Mutations in a nanobody designed against a mobilization protein

Target (mobilization protein, possibly a single domain): MSQSRHPDARIEELTAKKAQLDAQIAALDARRRLAQKKDEDRLKWLLGTLVFDRLSAEPALQSIVRRDLPDRLTQRDRDRGLWQILFPDTQEDRS

Starting nanobody: DVQLVESGGGLVQPGGSLRLSCAASESISSVLSMAWYRQGPGEQRELVAVIVREVLGMYADSVKGRFTISRDNAKNMVYLLMSNLRPEDTAVYYCNRASGGPWGQGTQVTVSS

Backbone model:
């Protein structure tokens, strides 16, 4: 009759394999999130620079930004002068 | 029409620094954003940095942390301070409005050992 493995040794082996697979999954997920963040940042760069380029020359774009930007600004953003960077010597529309 | 003249390029070793200058023929104080572009050998011209007013600099990922854009509206000048230069930064550099427009001759930057 041949031998059998001790149950504790088998459980330890399977636990180690599970931990290894869990670590591989976490590493792949982290890489996926990093790639998604890079794509998001690239789109923000492209869209943001396009808006800055067009803002002074396009009244329709100015109207949209003046209307909608105040709802997105925090008080800290206002204290830092972010509105005045875009629209010097003007006030937000707060109606 | 605003004419723009770039200068300050040259040959530099990897890790070196250069400061590019751009002189505008007319006042740029009313222009919201100014930019530096570059075009490497066989490549399309790409946007490298944008300055909004004299305050907010924005950068392509490839140069972030190494390049600094600035402008002096009183002198009608735009600058690009380039540090820790790499061979892949080799290009003709152009300044313009962020919308583009007529291009100057640019200034050649060559990073080579």
């Amino acid at each position: 009759m041949s031998q059998s493995r001790h149950p504790d040794a088998r459980i330890e082996e399977l636990t180690a394999k599970k931990a290894q697979l869990d670590a591989q999954i976490a590493a792949l997920d982290a890489r996926r999130r990093l790639a998604q963040k890079k794509d998001e940042d690239r789109l923000k760069w492209l869209l943001g620079t396009l808006v800055f380029d067009r803002l002074s020359a396009e009244p329709a774009l100015q109207s949209i930004v003046r209307r909608d930007l105040p709802d997105r600004l925090t008080q800290r953003d206002r204290d830092r002068g972010l509105w005045q960077i875009l629209f010097p010597d003007t006030q937000e529309d707060r109606s | 029409d605003v004419q723009l003249v770039e200068s300050g390029g040259g040959l530099v070793q990897p890790g070196g620094s250069l400061r590019l200058s751009c002189a505008a023929s007319e006042s740029i104080s009313s222009v919201l954003s100014m930019a530096w572009y570059r075009q490497g050998p066989g490549e399309q011209r790409e946007l490298v940095a944008v300055i909004v007013r004299e305050v907010l600099g924005m950068y392509a990922d490839s140069v972030k942390g190494r390049f600094t854009i600035s402008r002096d509206n009183a002198k009608n000048m735009v600058y690009l301070l380039m540090s820790n230069l790499r061979p892949e930064d080799t290009a003709v550099y152009y300044c313009n409005r962020a919308s583009g427009g007529p291009w100057g001759q640019g200034t050649q930057v060559t990073v080579s050992s």

The site is mostly helical. Binder Leu32, Leu47, Val50, Val52, Met58 and Ala60 cover a largely nonpolar surface formed by target Trp45, Thr49, Phe52 and Leu55. Binder Arg53 and Val55 reach the target stretch from Ile85 to Pro88, while CDR3 meets target Asp53. Mutations are always in the binder, which is numbered sequentially rather than by an antibody scheme. All structures and effects here are computed predictions, plausible but untested by experiment.

1. Leu56Arg and Ser99Ala alter a CDR2 leucine that grazes target Phe52 and a CDR3 serine that hydrogen-bonds to target Asp53. The pair is predicted to diminish binding relative to the starting design. No reliable pose emerges. Losing the serine hydroxyl is a plausible cause, though the arginine may contribute.

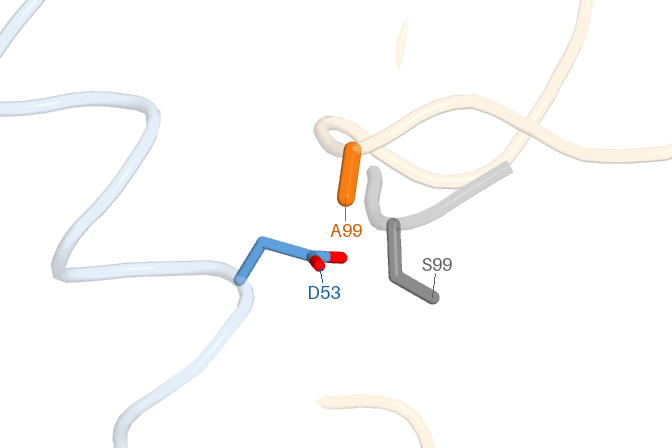
Ser99Ala beside target Asp53, with the old side chain in gray, the new one in orange and target residues in blue. The close-ups each come from a single predicted structure, whose polar contacts are dashed; a bond that most other predictions lack is treated as absent in the text.

2. Ser33Met replaces a CDR1 residue lightly touching target Phe52 and Asp53, and Tyr59Leu a CDR2 residue at the edge of target Trp45. Together they are computed to be unfavorable. The binder's placement becomes uncertain, and this design alone cannot show which mutation is responsible.

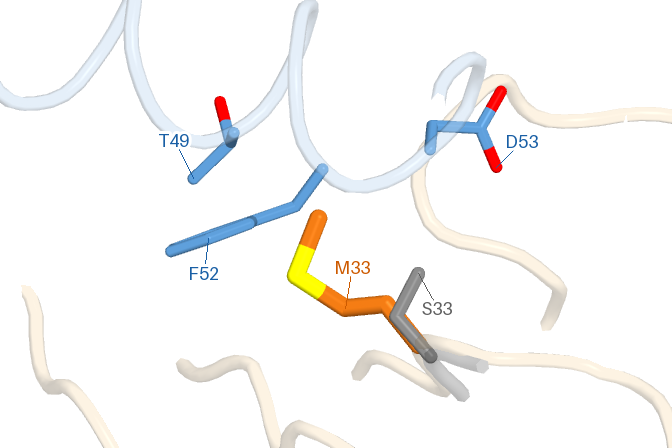
Ser33Met with target Thr49, Phe52 and Asp53.

3. Val52Gln and Val55Thr change two CDR2 valines, which rest against target Phe52 and Ile85, respectively. Predicted binding diminishes sharply. The model settles on no clear complex, perhaps because both mutations bring polar groups to a hydrophobic surface.

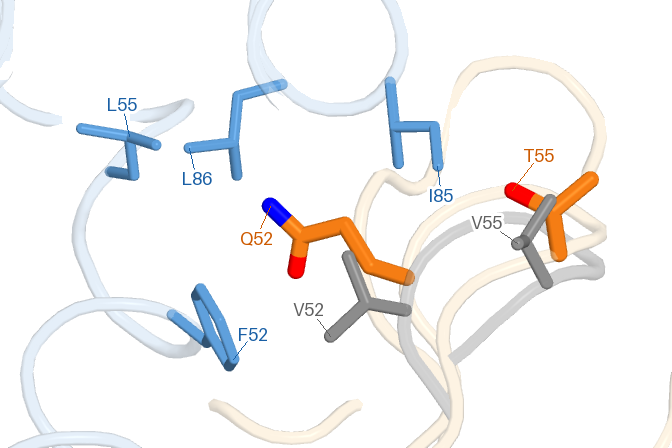
Val52Gln and Val55Thr with target Phe52, Leu55, Ile85 and Leu86.

4. Tyr59Leu is now made alone, removing the ring that brushes target Trp45. Predicted binding is essentially unchanged, and the starting design is retained. Leucine makes the same marginal contact. This points to Ser33Met as the liability in design 2, possibly because methionine is too long for the space.

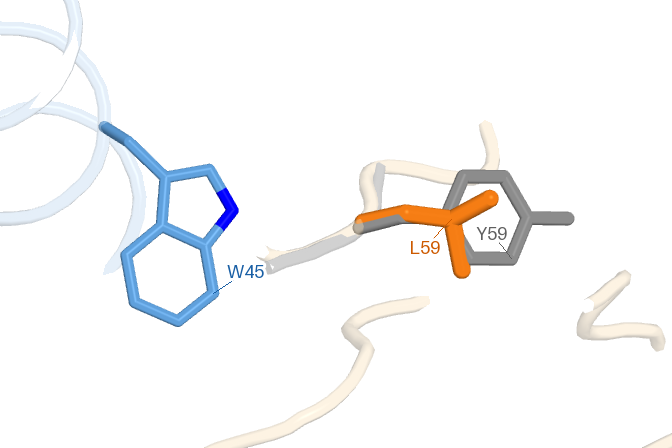
Tyr59Leu beside target Trp45.

5. Arg97Trp and Ala98Tyr put aromatic rings into CDR3, where the arginine has no lasting target contact and the alanine lies against target Asp53. This combination is predicted to boost binding and becomes the best design so far. Binder Tyr98 packs against target Arg54, while Trp97 only skims target Asp53. Binder Leu32 gains a backbone hydrogen bond to target Ser56 and contact with target Leu86, although binder Val55 eases away from target Ile85. The benefit may come from both the added surface and a shifted fit.

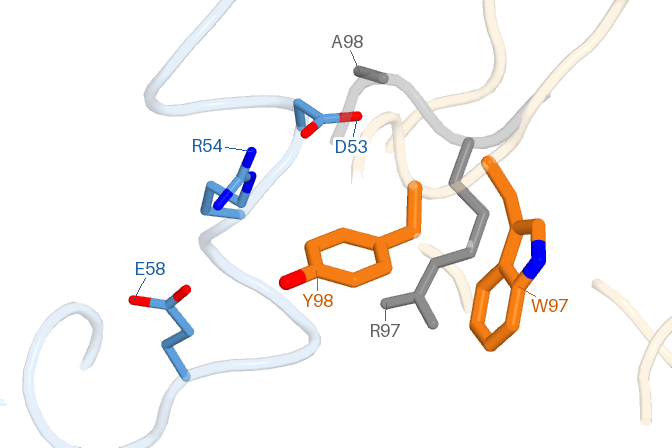
Arg97Trp and Ala98Tyr with target Asp53, Arg54 and Glu58.

6. Val52Ser changes the CDR2 valine that sits against target Phe52. Compared with design 5, it is computed to be strongly unfavorable. No dependable pose remains. A small polar side chain probably cannot cover the phenyl ring, which also fits design 3.

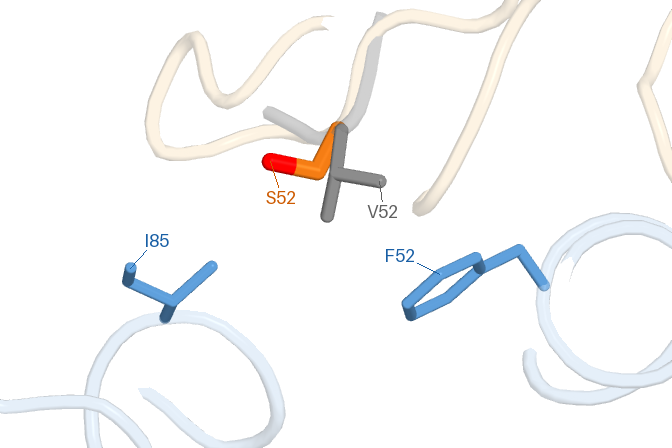
Val52Ser with target Phe52 and Ile85.

7. Tyr59Phe removes the hydroxyl from the residue bordering target Trp45. The computed effect is neutral, so design 5 stays. Phenylalanine touches the tryptophan just as lightly, again suggesting a peripheral position.

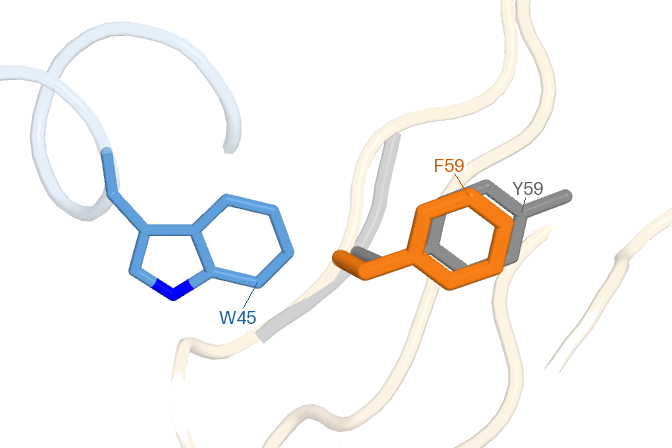
Tyr59Phe beside target Trp45.

8. Val55Ile and Ser99Tyr enlarge a valine now barely reaching target Ile85 and a serine hydrogen-bonded to target Asp53 and Arg54. The two are predicted to diminish binding greatly. The binder has no well-defined position. A bulky ring at the serine's polar contact seems the likelier cause, but the mutations are not separated.

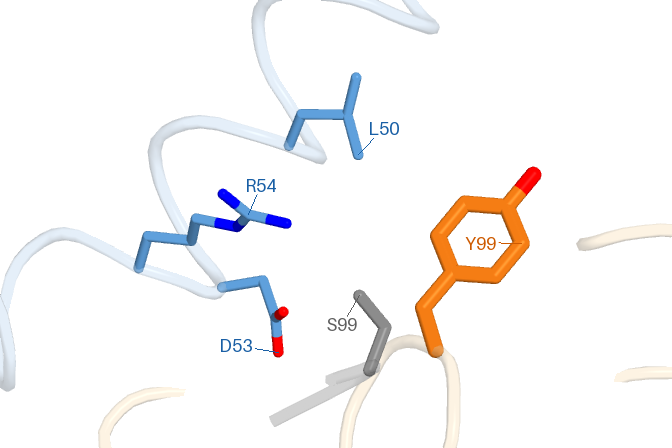
Ser99Tyr with target Leu50, Asp53 and Arg54.

9. Arg53Trp replaces the CDR2 arginine that hydrogen-bonds to the backbone of target Ile85 and Leu86 and lies along target Ile85 and Pro88. The mutation is computed to be highly unfavorable. No convincing pose is found. Arginine offers several hydrogen-bond donors on a flexible arm, an arrangement that a rigid indole presumably cannot reproduce.

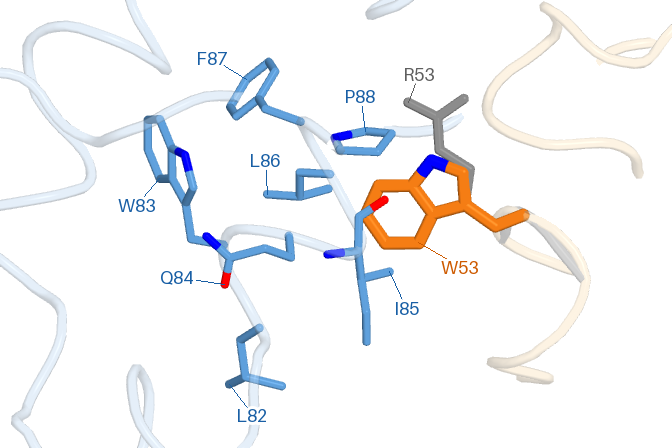
Arg53Trp beside the target stretch from Leu82 to Pro88.

10. Tyr98Leu exchanges the ring resting on target Arg54 for a branched aliphatic side chain. It is predicted to diminish binding. Leucine lies instead against target Thr49, Phe52 and Asp53. Binder Val55 regains target Ile85, but binder Leu32 loses target Ser56 and Leu86, and binder Ser33 loses a hydrogen bond to the backbone of target Phe52. The tyrosine appears to support a fit that also serves CDR1.

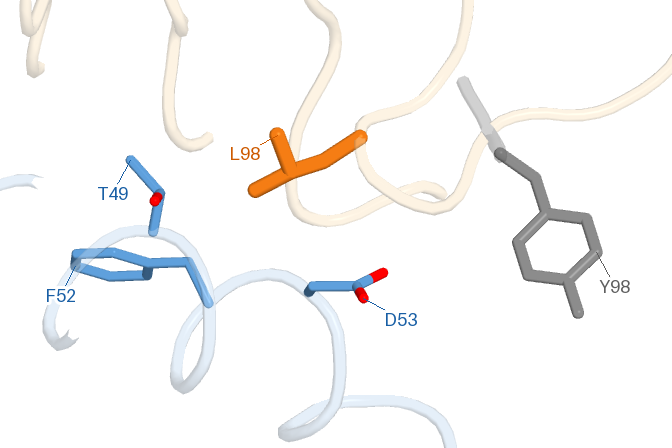
Tyr98Leu with target Thr49, Phe52 and Asp53.

11. Tyr59Leu and Tyr98Asp replace the tyrosines next to target Trp45 and Arg54, respectively. The computed result is markedly unfavorable. Binder Leu59 still grazes the tryptophan, but Asp98 sits near the like charge of target Asp53, and binder Leu32 loses its bond to target Ser56. Since Tyr59Leu was neutral earlier, repulsion and loss of the ring at position 98 are the probable causes.

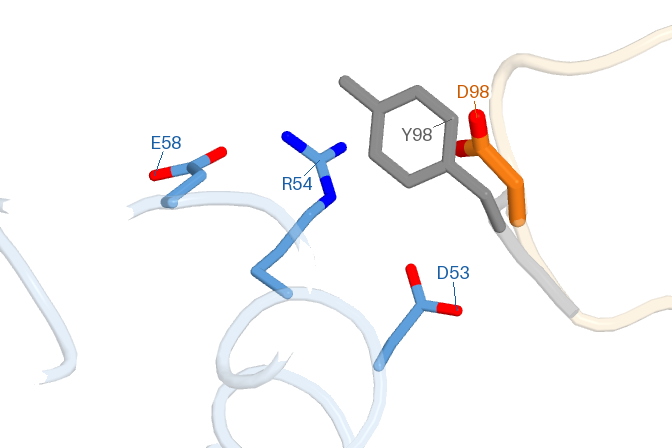
Tyr98Asp with target Asp53, Arg54 and Glu58.

12. Leu32Ile moves the branch point of a CDR1 side chain touching target Phe52, Leu55 and Leu86, at a residue whose backbone bonds to target Ser56. A boost in binding is predicted, making this the best design so far. Isoleucine keeps only the contacts with target Leu55 and Ser56. However, binder Val52 and Val55 now both pack against target Ile85, which binder Arg53 releases, and binder Trp97 meets target Ser56. The gain may lie in how the neighboring loops settle.

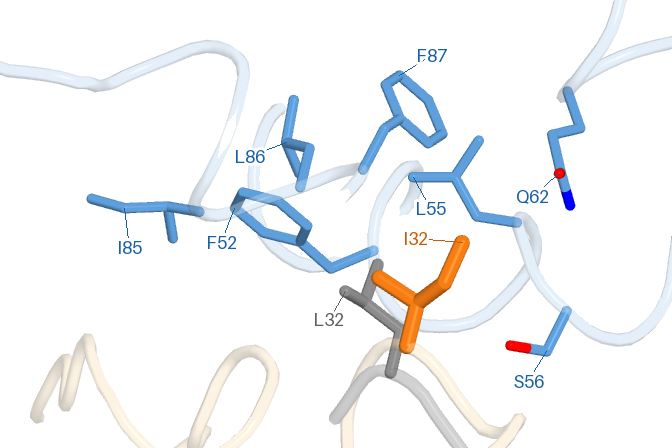
Leu32Ile with target Phe52, Leu55, Ser56 and Leu86.

13. Val52Ile extends the valine touching target Phe52 and Ile85, and Gly100Arg adds a side chain at a CDR3 position with no persistent contact. Predicted binding stays about level, and design 12 is kept. Binder Ile52 preserves both contacts. Binder Arg100 forms a salt bridge with target Glu58, and binder Tyr98 hydrogen-bonds to the same glutamate. Arg100 also lies against the positively charged target Arg54, which may offset these additions.

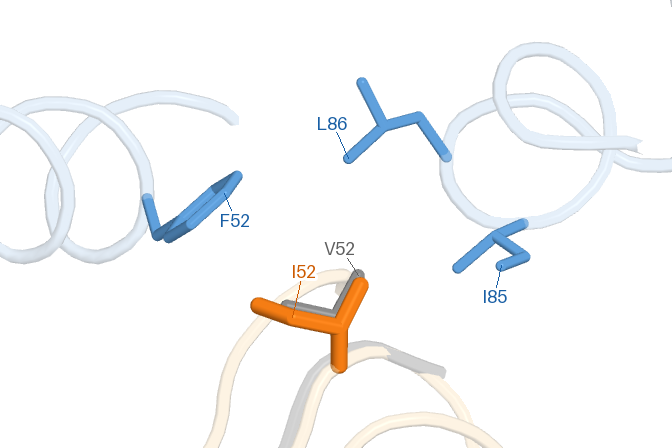
Val52Ile with target Phe52, Ile85 and Leu86.

14. Ser33Glu and Arg53Met change two residues that hydrogen-bond to the target backbone, the serine at Phe52 and the arginine at Leu86. They also touch target Phe52 and Pro88, respectively. The pair is predicted to diminish binding severely. The complex cannot be modelled with confidence. Methionine lacks arginine's donors and glutamate may crowd the serine's place, so either could be responsible.

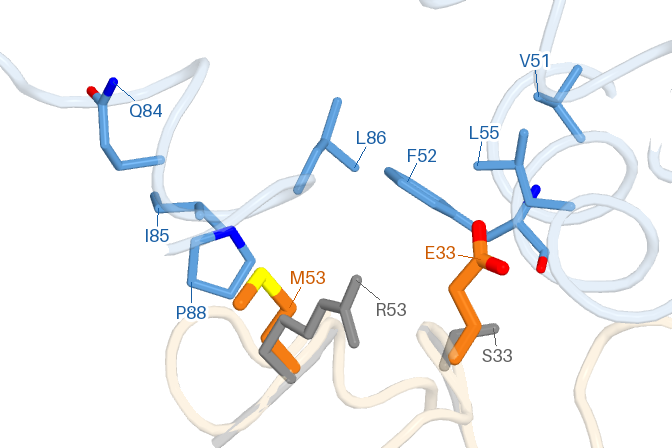
Ser33Glu and Arg53Met with target Phe52, Ile85, Leu86 and Pro88.

15. Val31Ile lengthens a CDR1 residue that skims target Ser56, while Gly100Arg again replaces the glycine with no steady contact. This pairing is computed to be favorable and becomes the best design so far. Binder Arg100 again lies against target Arg54 and forms a salt bridge with target Glu58, and binder Tyr98 both packs against and hydrogen-bonds to that glutamate. Binder Ile31 remains marginal. The contacts do not clearly explain the difference from design 13, and neither mutation can be credited alone.

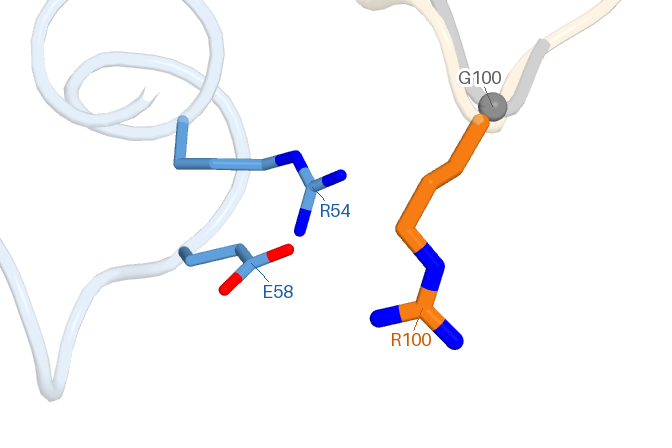
Gly100Arg with target Arg54 and Glu58.

16. Val55Met alters the valine against target Ile85, and Tyr98Leu the tyrosine that spans target Arg54, Ala57 and Glu58 and hydrogen-bonds to the last. Binding is predicted to diminish relative to design 15. Methionine keeps the valine's contact, but leucine only brushes target Asp53 and Arg54. Binder Arg53 regains target Ile85, while binder Trp97 leaves target Ser56 and Ala57 and binder Arg100 stops packing against target Arg54. The losses cluster in CDR3, implicating the missing tyrosine.

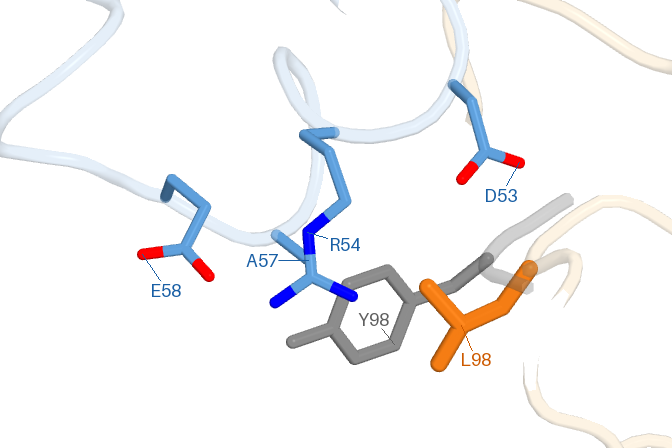
Tyr98Leu with target Asp53, Arg54, Ala57 and Glu58.

17. Ser99Arg replaces the serine whose backbone and side chain both hydrogen-bond to target Asp53. The change is computed to be unfavorable. Arginine forms a salt bridge with target Glu58 instead, and binder Tyr98 takes up a backbone bond to target Asp53. Binder Ser33 loses its bond to target Phe52, and binder Val52 and Trp97 lose some packing. A new charge pair apparently does not repay the disturbed fit.

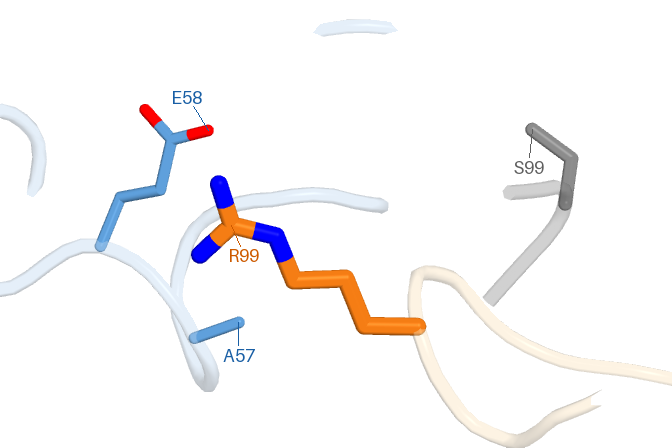
Ser99Arg with target Ala57 and Glu58.

18. Ile32Pro changes the residue that touches target Leu55 and bonds through its backbone to target Ser56, while Ser99Thr adds a methyl group to the serine at target Asp53. Together they are predicted to diminish binding drastically. No trustworthy pose results. Proline lacks a backbone amide hydrogen and constrains the loop, and threonine may crowd a close contact, but their shares are unknown.

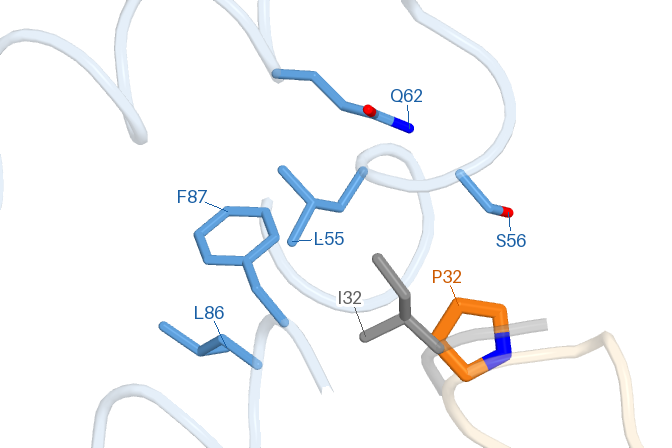
Ile32Pro with target Leu55, Ser56 and Leu86.

19. Tyr98Leu is made alone in design 15, replacing the ring that contacts target Arg54, Ala57 and Glu58. The computed effect is unfavorable. Leucine barely reaches target Asp53 and Arg54, and binder Trp97 again leaves target Ser56 and Ala57, although binder Ala60 gains contact with target Trp45. The tyrosine probably holds its neighbor in place as well as making its own contacts, and its loss could account for design 16.

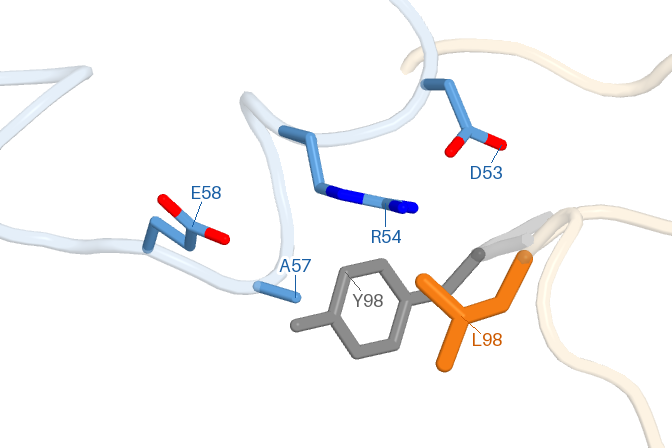
Tyr98Leu with target Asp53, Arg54, Ala57 and Glu58.

The best design overall is design 15, carrying Val31Ile, Leu32Ile, Arg97Trp, Ala98Tyr and Gly100Arg. It is predicted to bind far better than the starting nanobody, with moderate confidence in the modelled interface.

Final sequence: DVQLVESGGGLVQPGGSLRLSCAASESISSIISMAWYRQGPGEQRELVAVIVREVLGMYADSVKGRFTISRDNAKNMVYLLMSNLRPEDTAVYYCNWYSRGPWGQGTQVTVSS

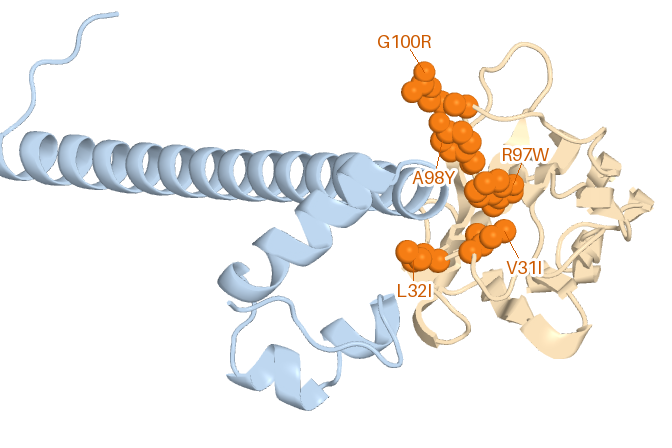
The final complex, with the target in pale blue, the binder in pale orange and the side chains that differ from the start as orange spheres.

Against this target, the predictions favor a hydrophobic center bordered by specific hydrogen bonds. Binder position 52 suits a branched nonpolar side chain against target Phe52 and Ile85, and isoleucine is preferred to leucine at position 32, beside target Leu55. Binder Leu47, Val50 and Met58, never varied, cover target Trp45, Thr49 and Phe52. The favored polar anchors are binder Arg53 at the backbone of target Ile85 and Leu86, Ser33 at the backbone of target Phe52, and Ser99 at target Asp53, although the evidence for the serines comes mostly from paired mutations.

In CDR3, the predictions favor tyrosine at position 98, reaching across target Arg54, Ala57 and Glu58. Binder Trp97 and Arg100 extend this patch, though neither is tested alone. Binder position 59 tolerates leucine or phenylalanine. The computed results argue against polar residues at binder position 52, leucine or aspartate at 98, and replacement of Arg53, and more tentatively against larger side chains at 33 or 99 and proline at 32.